The target is a DNA-binding MarR family transcriptional regulator from Actinomycetes.

Target sequence (residues unprefixed): MTDAADLELARVLEQLVRVVRRLATEGELSLPAAAALSRLVHGGPSRLTDLAASEGVSQPGMTQLVTTLERAGLVTRAPSPDDGRVVLVSATADGEALIGRRRTERADALRRLLDQLSPDDRGAVRRATPALDRLTSLGQSATTPRTTTPRTTTGDPQ

Starting antibody Fv (heavy chain H:, light chain L:, each numbered sequentially): VH: EVQLVESGGGLVQPGGSLRLSCAASGFTLSSYYMHWVRQAPGKGLEWVASIRLSSDRTYYADSVKGRFTISADTSKNTAYLQMNSLRAEDTAVYYCARDQSDSGGIYFFYLEYWGQGTLVTVSS VL: DIQMTQSPSSLSASVGDRVTITCRASQDISYGLAWYQQKPGKAPKLLIYSADTLASGVPSRFSGSRSGTDFTLTISSLQPEDFATYYCQQQRPARFVLTFGQGTKVEIK

The predicted pose of the binder on its target:
Amino acid sequence: MTDAADLELARVLEQLVRVVRRLATEGELSLPAAAALSRLVHGGPSRLTDLAASEGVSQPGMTQLVTTLERAGLVTRAPSPDDGRVVLVSATADGEALIGRRRTERADALRRLLDQLSPDDRGAVRRATPALDRLTSLGQSATTPRTTTPRTTTGDPQ
Amino acid sequence: EVQLVESGGGLVQPGGSLRLSCAASGFTLSSYYMHWVRQAPGKGLEWVASIRLSSDRTYYADSVKGRFTISADTSKNTAYLQMNSLRAEDTAVYYCARDQSDSGGIYFFYLEYWGQGTLVTVSS
Amino acid sequence: DIQMTQSPSSLSASVGDRVTITCRASQDISYGLAWYQQKPGKAPKLLIYSADTLASGVPSRFSGSRSGTDFTLTISSLQPEDFATYYCQQQRPARFVLTFGQGTKVEIK
């Protein structure tokens, strides 16, 4: 077993996540508002109830966040093309541009930290990026909320 | 109490340089966007430049891009505007301003606090 | 690239009058508009932000409204201290450019 190496990696990743979170400044949006907008930019149009569930925010809280974003021109509400009684929240072009700018700001802050590493360590971190990207993708798929009928190998057997 | 005090204005010849200072008190400058807005005599307000220290982001109006540089020093809680290659049309009162914080997530674009301004005159 | 067309450029009014000032944006800016008051020799003062929200300490006789790209500042009953120049200002969070209207001078008649 490589238990000790995996424990050390988990510890280091937990600390790294805390550092990266501090790179997320209050900027133009509060953290909950930025998270909701980012979800819409990357995940596409969403019902307000689904957005509230995925972000772990009450429905009244999400309604307030969406109203704030809408008044800022960052999202719109429109009837679903599939069912005109359903209202979808979508990011606007301004919302997409804002999320892109925040990503660039965070990357620049991280780059300043990388520049303080030795060349060998900086190279090692950069070479690990594709593997960390694949690891992140696996983790994101696992955290998507689902209403499911139990399956034979997944779901609720235990 | 929030206060902003501009200094460094004066008379300068065309092509010259001048550095303006904006001393801030009552808040930590690094937590906000800081802005420079100018007003030519008898004219309206014109945005000049903005900085956010925490992200090291700067923004400039097209009329000054390449000639003016906004910066700040957190140890002195002071913002600066370096003005190079000055022209007669840069003659104005220069205000520094701080945006609103915590206003529903969109707060640094409404200029809540202003200094009294410093006059820059560019003349032969 | 957004232009703010403010009207009128000046007006004369008496104490007690209802005064309206209009600002039109060249593109949709949603509620991204502020109003400022400036007296001669003084810095501007924020009156209204987000098109319709009163800034702290501003008297309730001031109000702002939006209809599409048209924005209105209203002073319901003009007071002696309200003779000043008023500016609108736009910005959008995704576009870091602040644009002011040309100003409206409110003069005593």

Every structure, gain and loss described here is computed, not measured.

## Mutant 1

Does the model say that tyrosine in place of H:Arg52, asparagine in place of L:Gly32 and leucine in place of L:Pro93 hurt or help binding? The arginine grazes Glu26 and Gly27, the glycine grazes Arg71, and the proline rests on Ala72 and Leu74.

Result: They help, and become the baseline. H:Tyr52 packs against Glu26 and Gly27, L:Asn32 hydrogen-bonds to Ala72's backbone, and L:Leu93 meets Glu28 while its backbone bonds to Arg101. Firmer contacts probably share the credit.

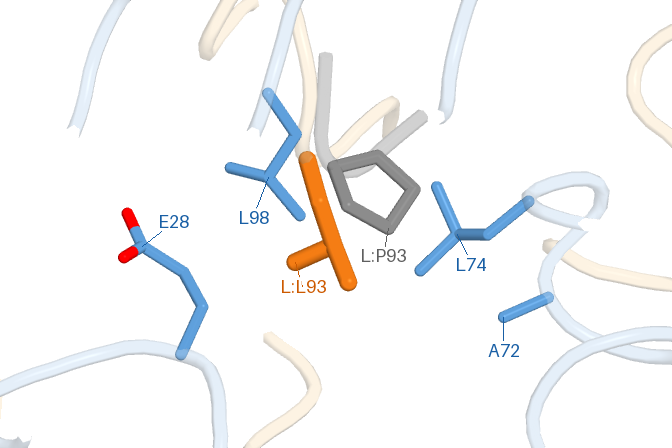
Leucine in place of L:Pro93 near Glu28, Ala72 and Leu74, with the old side chain gray, the new orange and the target blue. Throughout, dashed lines are the polar contacts of just the one model drawn; the description keeps to bonds found in a majority of the models.

## Mutant 2

H:Ser55 brushes Glu26, H:Ile106 lies against Leu29, Thr68 and Leu69, and L:Arg95 has no lasting contact. Do phenylalanine, threonine and glycine in their respective places help or hurt predicted binding?

Result: They hurt. H:Phe55 covers Arg22 through Glu26, but the smaller, polar H:Thr106 gives up hydrophobic packing, which may matter more.

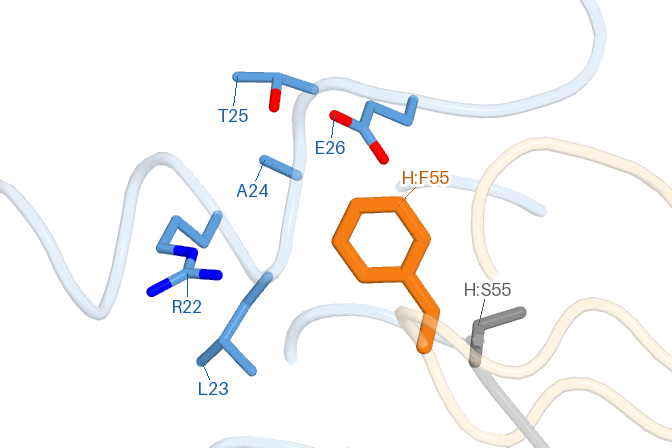
Phenylalanine in place of H:Ser55, beside Arg22 through Glu26.

## Mutant 3

Which predicted label fits glutamate in place of H:Asp102, isoleucine in place of H:Ser103 and serine in place of H:Tyr107: beneficial, detrimental or neutral? The aspartate is free of the target, the serine skims Thr68, and the tyrosine contacts Gly27 and Glu28.

Result: Beneficial, so the baseline takes all three. H:Ser107 keeps a backbone bond with Glu28 and adds a hydrogen bond to Gly27's backbone, perhaps fitting this loop better. The other two make only glancing contact.

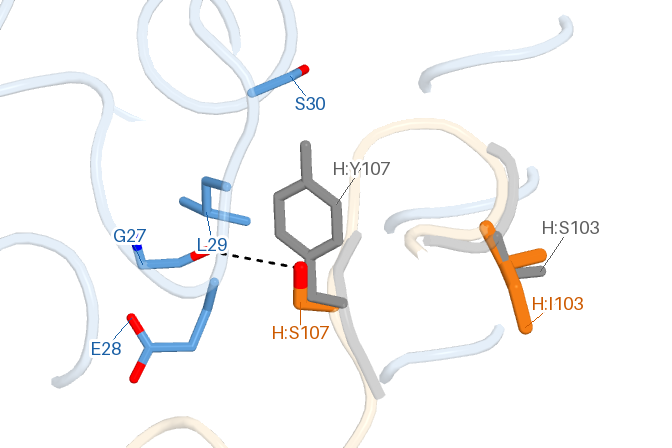
Serine in place of H:Tyr107 and isoleucine in place of H:Ser103, with Gly27 through Ser30.

## Mutant 4

H:Tyr52 covers Glu26 and Gly27, H:Arg57 bonds to Glu105 and Glu26's backbone, and L:Tyr31 leans on Arg71. Are phenylalanine, lysine and serine in their respective places predicted to be neutral?

Result: No, they are detrimental. H:Phe52 and H:Lys57 preserve their contacts, and the lysine adds a salt bridge to Glu28. L:Ser31 retains only a backbone bond to Arg71, so losing the ring may be the cost.

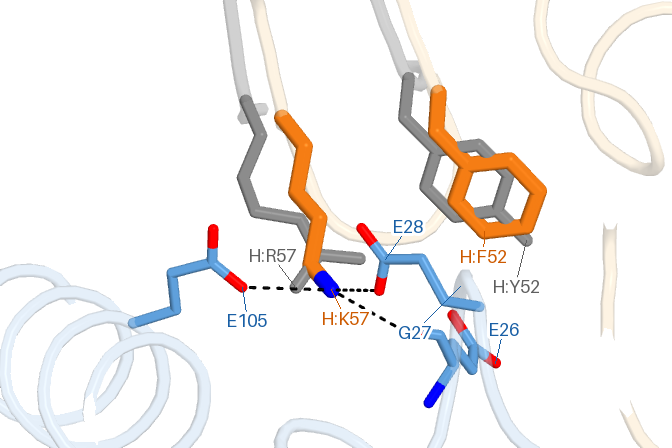
Lysine in place of H:Arg57 and phenylalanine in place of H:Tyr52, near Glu26, Glu28 and Glu105.

## Mutant 5

Do leucine in place of H:Arg57 and aspartate in place of L:Ser30 damage the modelled interface? The arginine pairs with Glu105, and the serine bonds to the backbone of Glu70 and Arg71.

Result: Yes, binding likely suffers badly. No reliable pose emerges. Leucine cannot form a salt bridge, and aspartate may be repelled near Glu70.

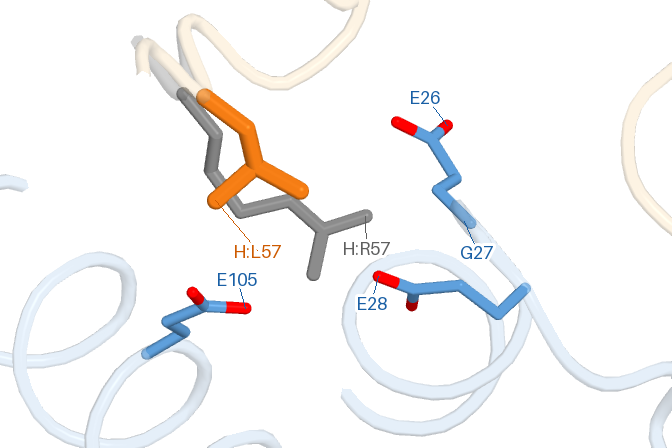
Leucine in place of H:Arg57, overlaid on the baseline's pose near Glu26 and Glu105.

## Mutant 6

What is the computed verdict on lysine in place of H:Tyr52 and threonine in place of L:Leu93? The tyrosine contacts Glu26 and Gly27, and the leucine Glu28 and Arg101.

Result: Detrimental. H:Lys52 holds only Gly27, while L:Thr93 shifts to Leu74 and drops the Arg101 bond. Even beside acidic Glu26, a ring may serve better than a positive charge.

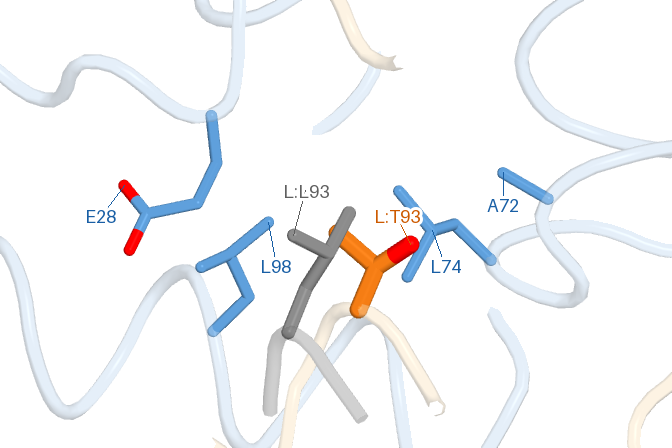
Threonine in place of L:Leu93, with Glu28, Ala72, Leu74 and Leu98.

## Mutant 7

L:Tyr31 grips Arg71, L:Arg92 forms a salt bridge with Asp94, and L:Phe96 grazes Glu28 and Arg101. Does the model say that leucine, tyrosine and leucine in their respective places hurt or help?

Result: They hurt greatly. L:Leu96 packs against Arg101, but L:Leu31 loses the backbone bond to Arg71, and L:Tyr92 offers Asp94 a hydrogen bond without a countercharge. Both losses plausibly contribute.

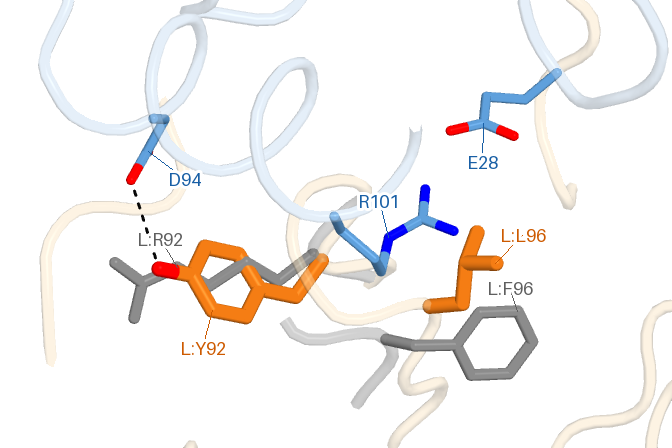
Tyrosine in place of L:Arg92 and leucine in place of L:Phe96, with Glu28, Asp94 and Arg101.

## Mutant 8

Do glutamine in place of H:Tyr52, glutamate in place of H:Ser54 and glutamate in place of L:Asp52 help or hurt predicted binding? The tyrosine spans Glu26 and Gly27, the serine brushes Glu26, and the aspartate pairs with Arg71.

Result: They hurt. L:Glu52 keeps the salt bridge, and H:Gln52 bonds to Glu26's backbone but leaves Gly27. H:Glu54 sits close to Glu26, where like charges probably repel.

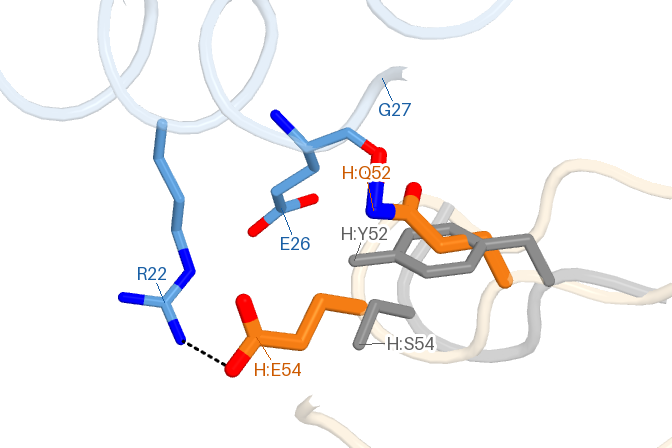
Glutamine in place of H:Tyr52 and glutamate in place of H:Ser54, with Arg22, Glu26 and Gly27.

## Mutant 9

H:Gly105 bonds backbone to backbone with Ser30, and H:Ile106 contacts Thr68 and Leu69. Is the prediction for glutamate and arginine in their respective places beneficial, detrimental or neutral?

Result: Detrimental. The bond and the packing disappear, as does H:Ser107's backbone bond with Glu28. Long, charged side chains seem ill suited to this partly hydrophobic patch.

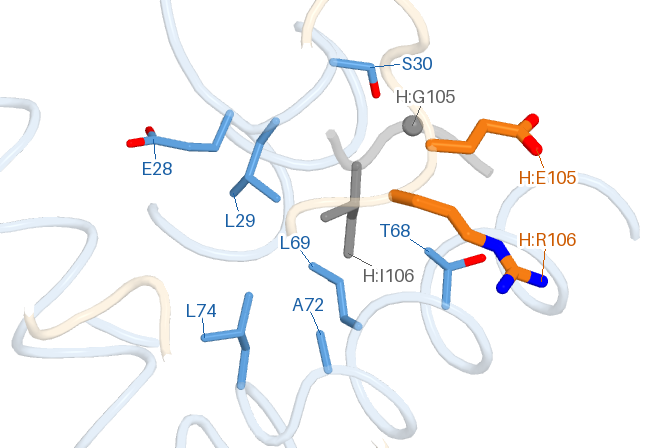
Arginine in place of H:Ile106 and glutamate in place of H:Gly105, near Leu29, Ser30, Thr68 and Leu69.

## Mutant 10

Are histidine in place of H:Tyr59, threonine in place of H:Gly105 and aspartate in place of L:Asn32 expected to be neutral? The old residues hydrogen-bond, respectively, to Arg101 and Glu105, to Ser30, and to Ala72.

Result: No, they are strongly detrimental. The pose is too uncertain to read contacts from, though all three substitutions could disturb those bonds.

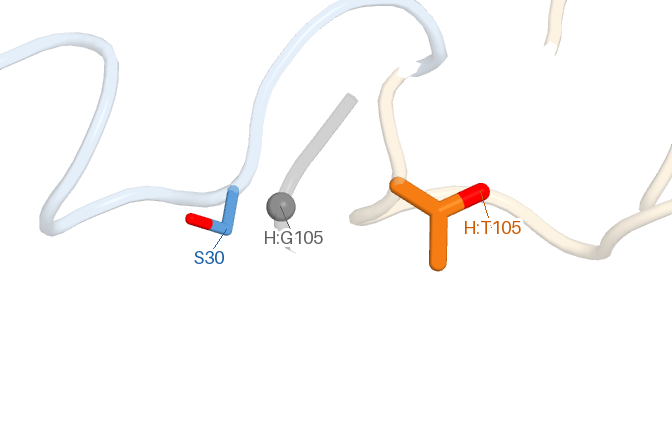
Threonine in place of H:Gly105, beside Ser30.

## Mutant 11

H:Ile106 rests on Thr68 and Leu69, and L:Tyr31 on Arg71. Do histidine and glutamate in their respective places damage the modelled interface?

Result: Yes, binding likely suffers severely. The model finds no dependable pose. Both substitutions make a packing side chain more polar, which may explain the drop.

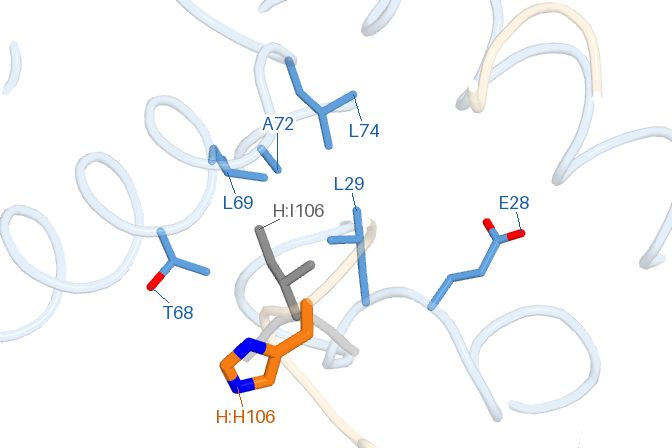
Histidine in place of H:Ile106, near Leu29, Thr68 and Leu69.

## Mutant 12

What is the computed verdict on glutamine in place of H:Tyr33, arginine in place of H:Gly104 and isoleucine in place of H:Gly105? The tyrosine engages Gly27 and Glu28, H:Gly104 skims Leu65 and Thr68, and H:Gly105 bonds to Ser30.

Result: Detrimental. H:Ile105 keeps its bond and gains Gln64, Leu65 and Thr68, but H:Arg104 only brushes Ser30 and H:Gln33 loses contact. The weaker hold on Gly27 and Glu28 may outweigh the gain.

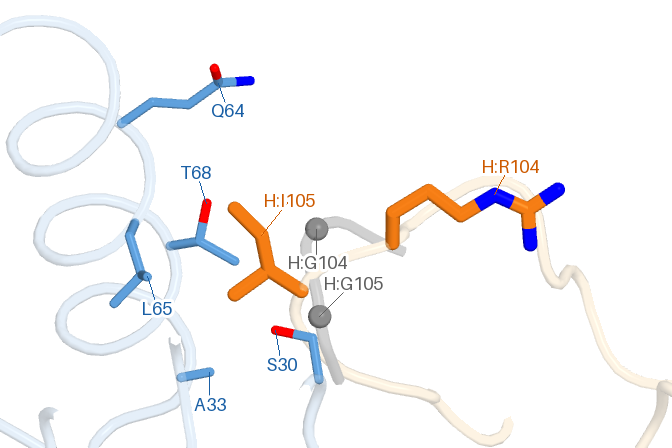
Isoleucine in place of H:Gly105 and arginine in place of H:Gly104, near Ser30, Gln64, Leu65 and Thr68.

## Mutant 13

H:Ser101 makes no stable contact, and H:Gly104 grazes Leu65 and Thr68. Does the model say that glutamate and alanine in their respective places hurt or help?

Result: They help, and join the baseline. H:Ala104 settles against Gln64 and Thr68, and H:Ile106 also reaches Leu29 and Leu65. The added methyl plausibly fills a small gap; contacts reveal no role for H:Glu101.

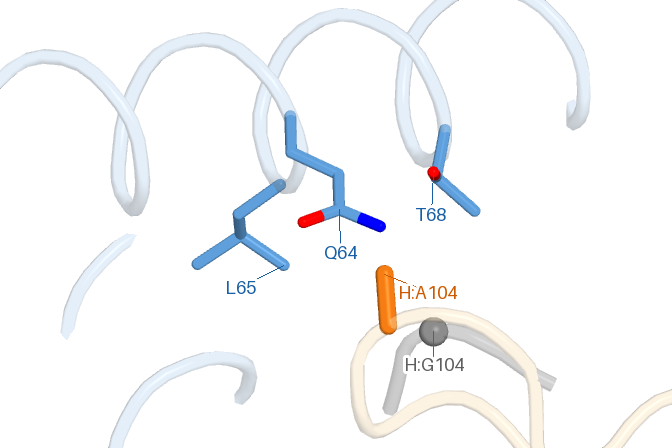
Alanine in place of H:Gly104, with Gln64, Leu65 and Thr68.

## Mutant 14

Do glutamate in place of H:Ser107 and asparagine in place of L:Ser30 help or hurt predicted binding? The first serine engages Glu28, and the second bonds to Arg71's backbone.

Result: They hurt. H:Glu107 keeps its contacts but brings negative charge beside Glu28. L:Asn30 trades its hydrogen bond for packing on Ala72 and Gly73. Either could be responsible.

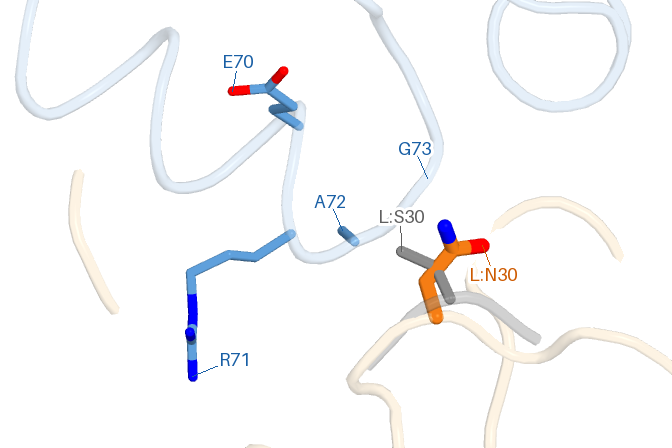
Asparagine in place of L:Ser30, beside Glu70 through Gly73.

## Mutant 15

H:Tyr59 bonds to Arg101 and Glu105, while L:Leu93 contacts Glu28, Leu98 and Arg101. Is the prediction for threonine and proline in their respective places beneficial, detrimental or neutral?

Result: Detrimental. H:Thr59 appears too short to reach its partners, and L:Pro93 only skims the surface, without the Arg101 bond.

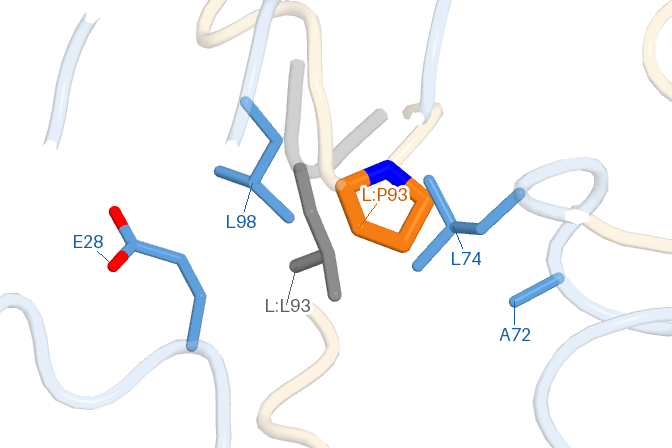
Proline in place of L:Leu93, with Glu28, Ala72, Leu74 and Leu98.

## What the predictions favor

Mutant 13, which also carries the substitutions of mutants 1 and 3, is best overall. It is predicted to bind far better than the start, with moderate confidence in its modelled interface.

Final sequence: VH: EVQLVESGGGLVQPGGSLRLSCAASGFTLSSYYMHWVRQAPGKGLEWVASIYLSSDRTYYADSVKGRFTISADTSKNTAYLQMNSLRAEDTAVYYCARDQEEIAGISFFYLEYWGQGTLVTVSS VL: DIQMTQSPSSLSASVGDRVTITCRASQDISYNLAWYQQKPGKAPKLLIYSADTLASGVPSRFSGSRSGTDFTLTISSLQPEDFATYYCQQQRLARFVLTFGQGTKVEIK

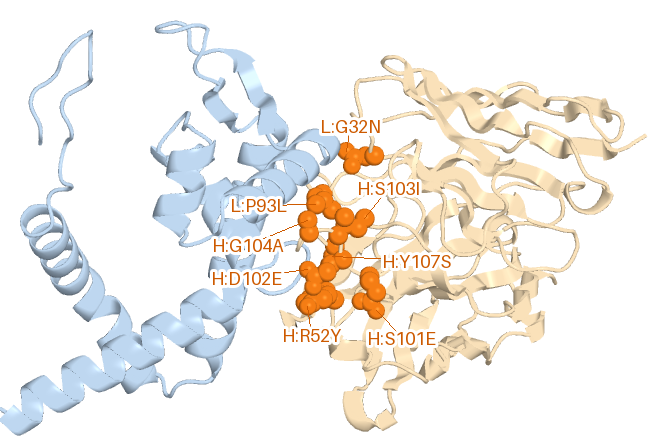
The final complex, with the target pale blue, the binder pale orange and the changed side chains as orange spheres.

No substitution is tested alone, so these preferences are inferences. Along the target's Glu26 to Ser30 loop, the predictions favor tyrosines at H:33 and H:52, glycine at H:105 and serine at H:107. The neighbouring helix, from Gln64 to Leu69, suits a small alanine at H:104 and a hydrophobic isoleucine at H:106.

Around Arg71 and Ala72, they favor the hydrogen bonds of L:Ser30 and L:Asn32 and the ring of L:Tyr31. Salt bridges join L:Asp52 to Arg71, L:Arg92 to Asp94 and H:Arg57 to Glu105, while H:Tyr59 and L:Leu93 hold Arg101.

They disfavor acids beside Glu26 or Glu28, polar or charged residues at H:106, and giving up established hydrogen bonds or salt bridges for extra packing.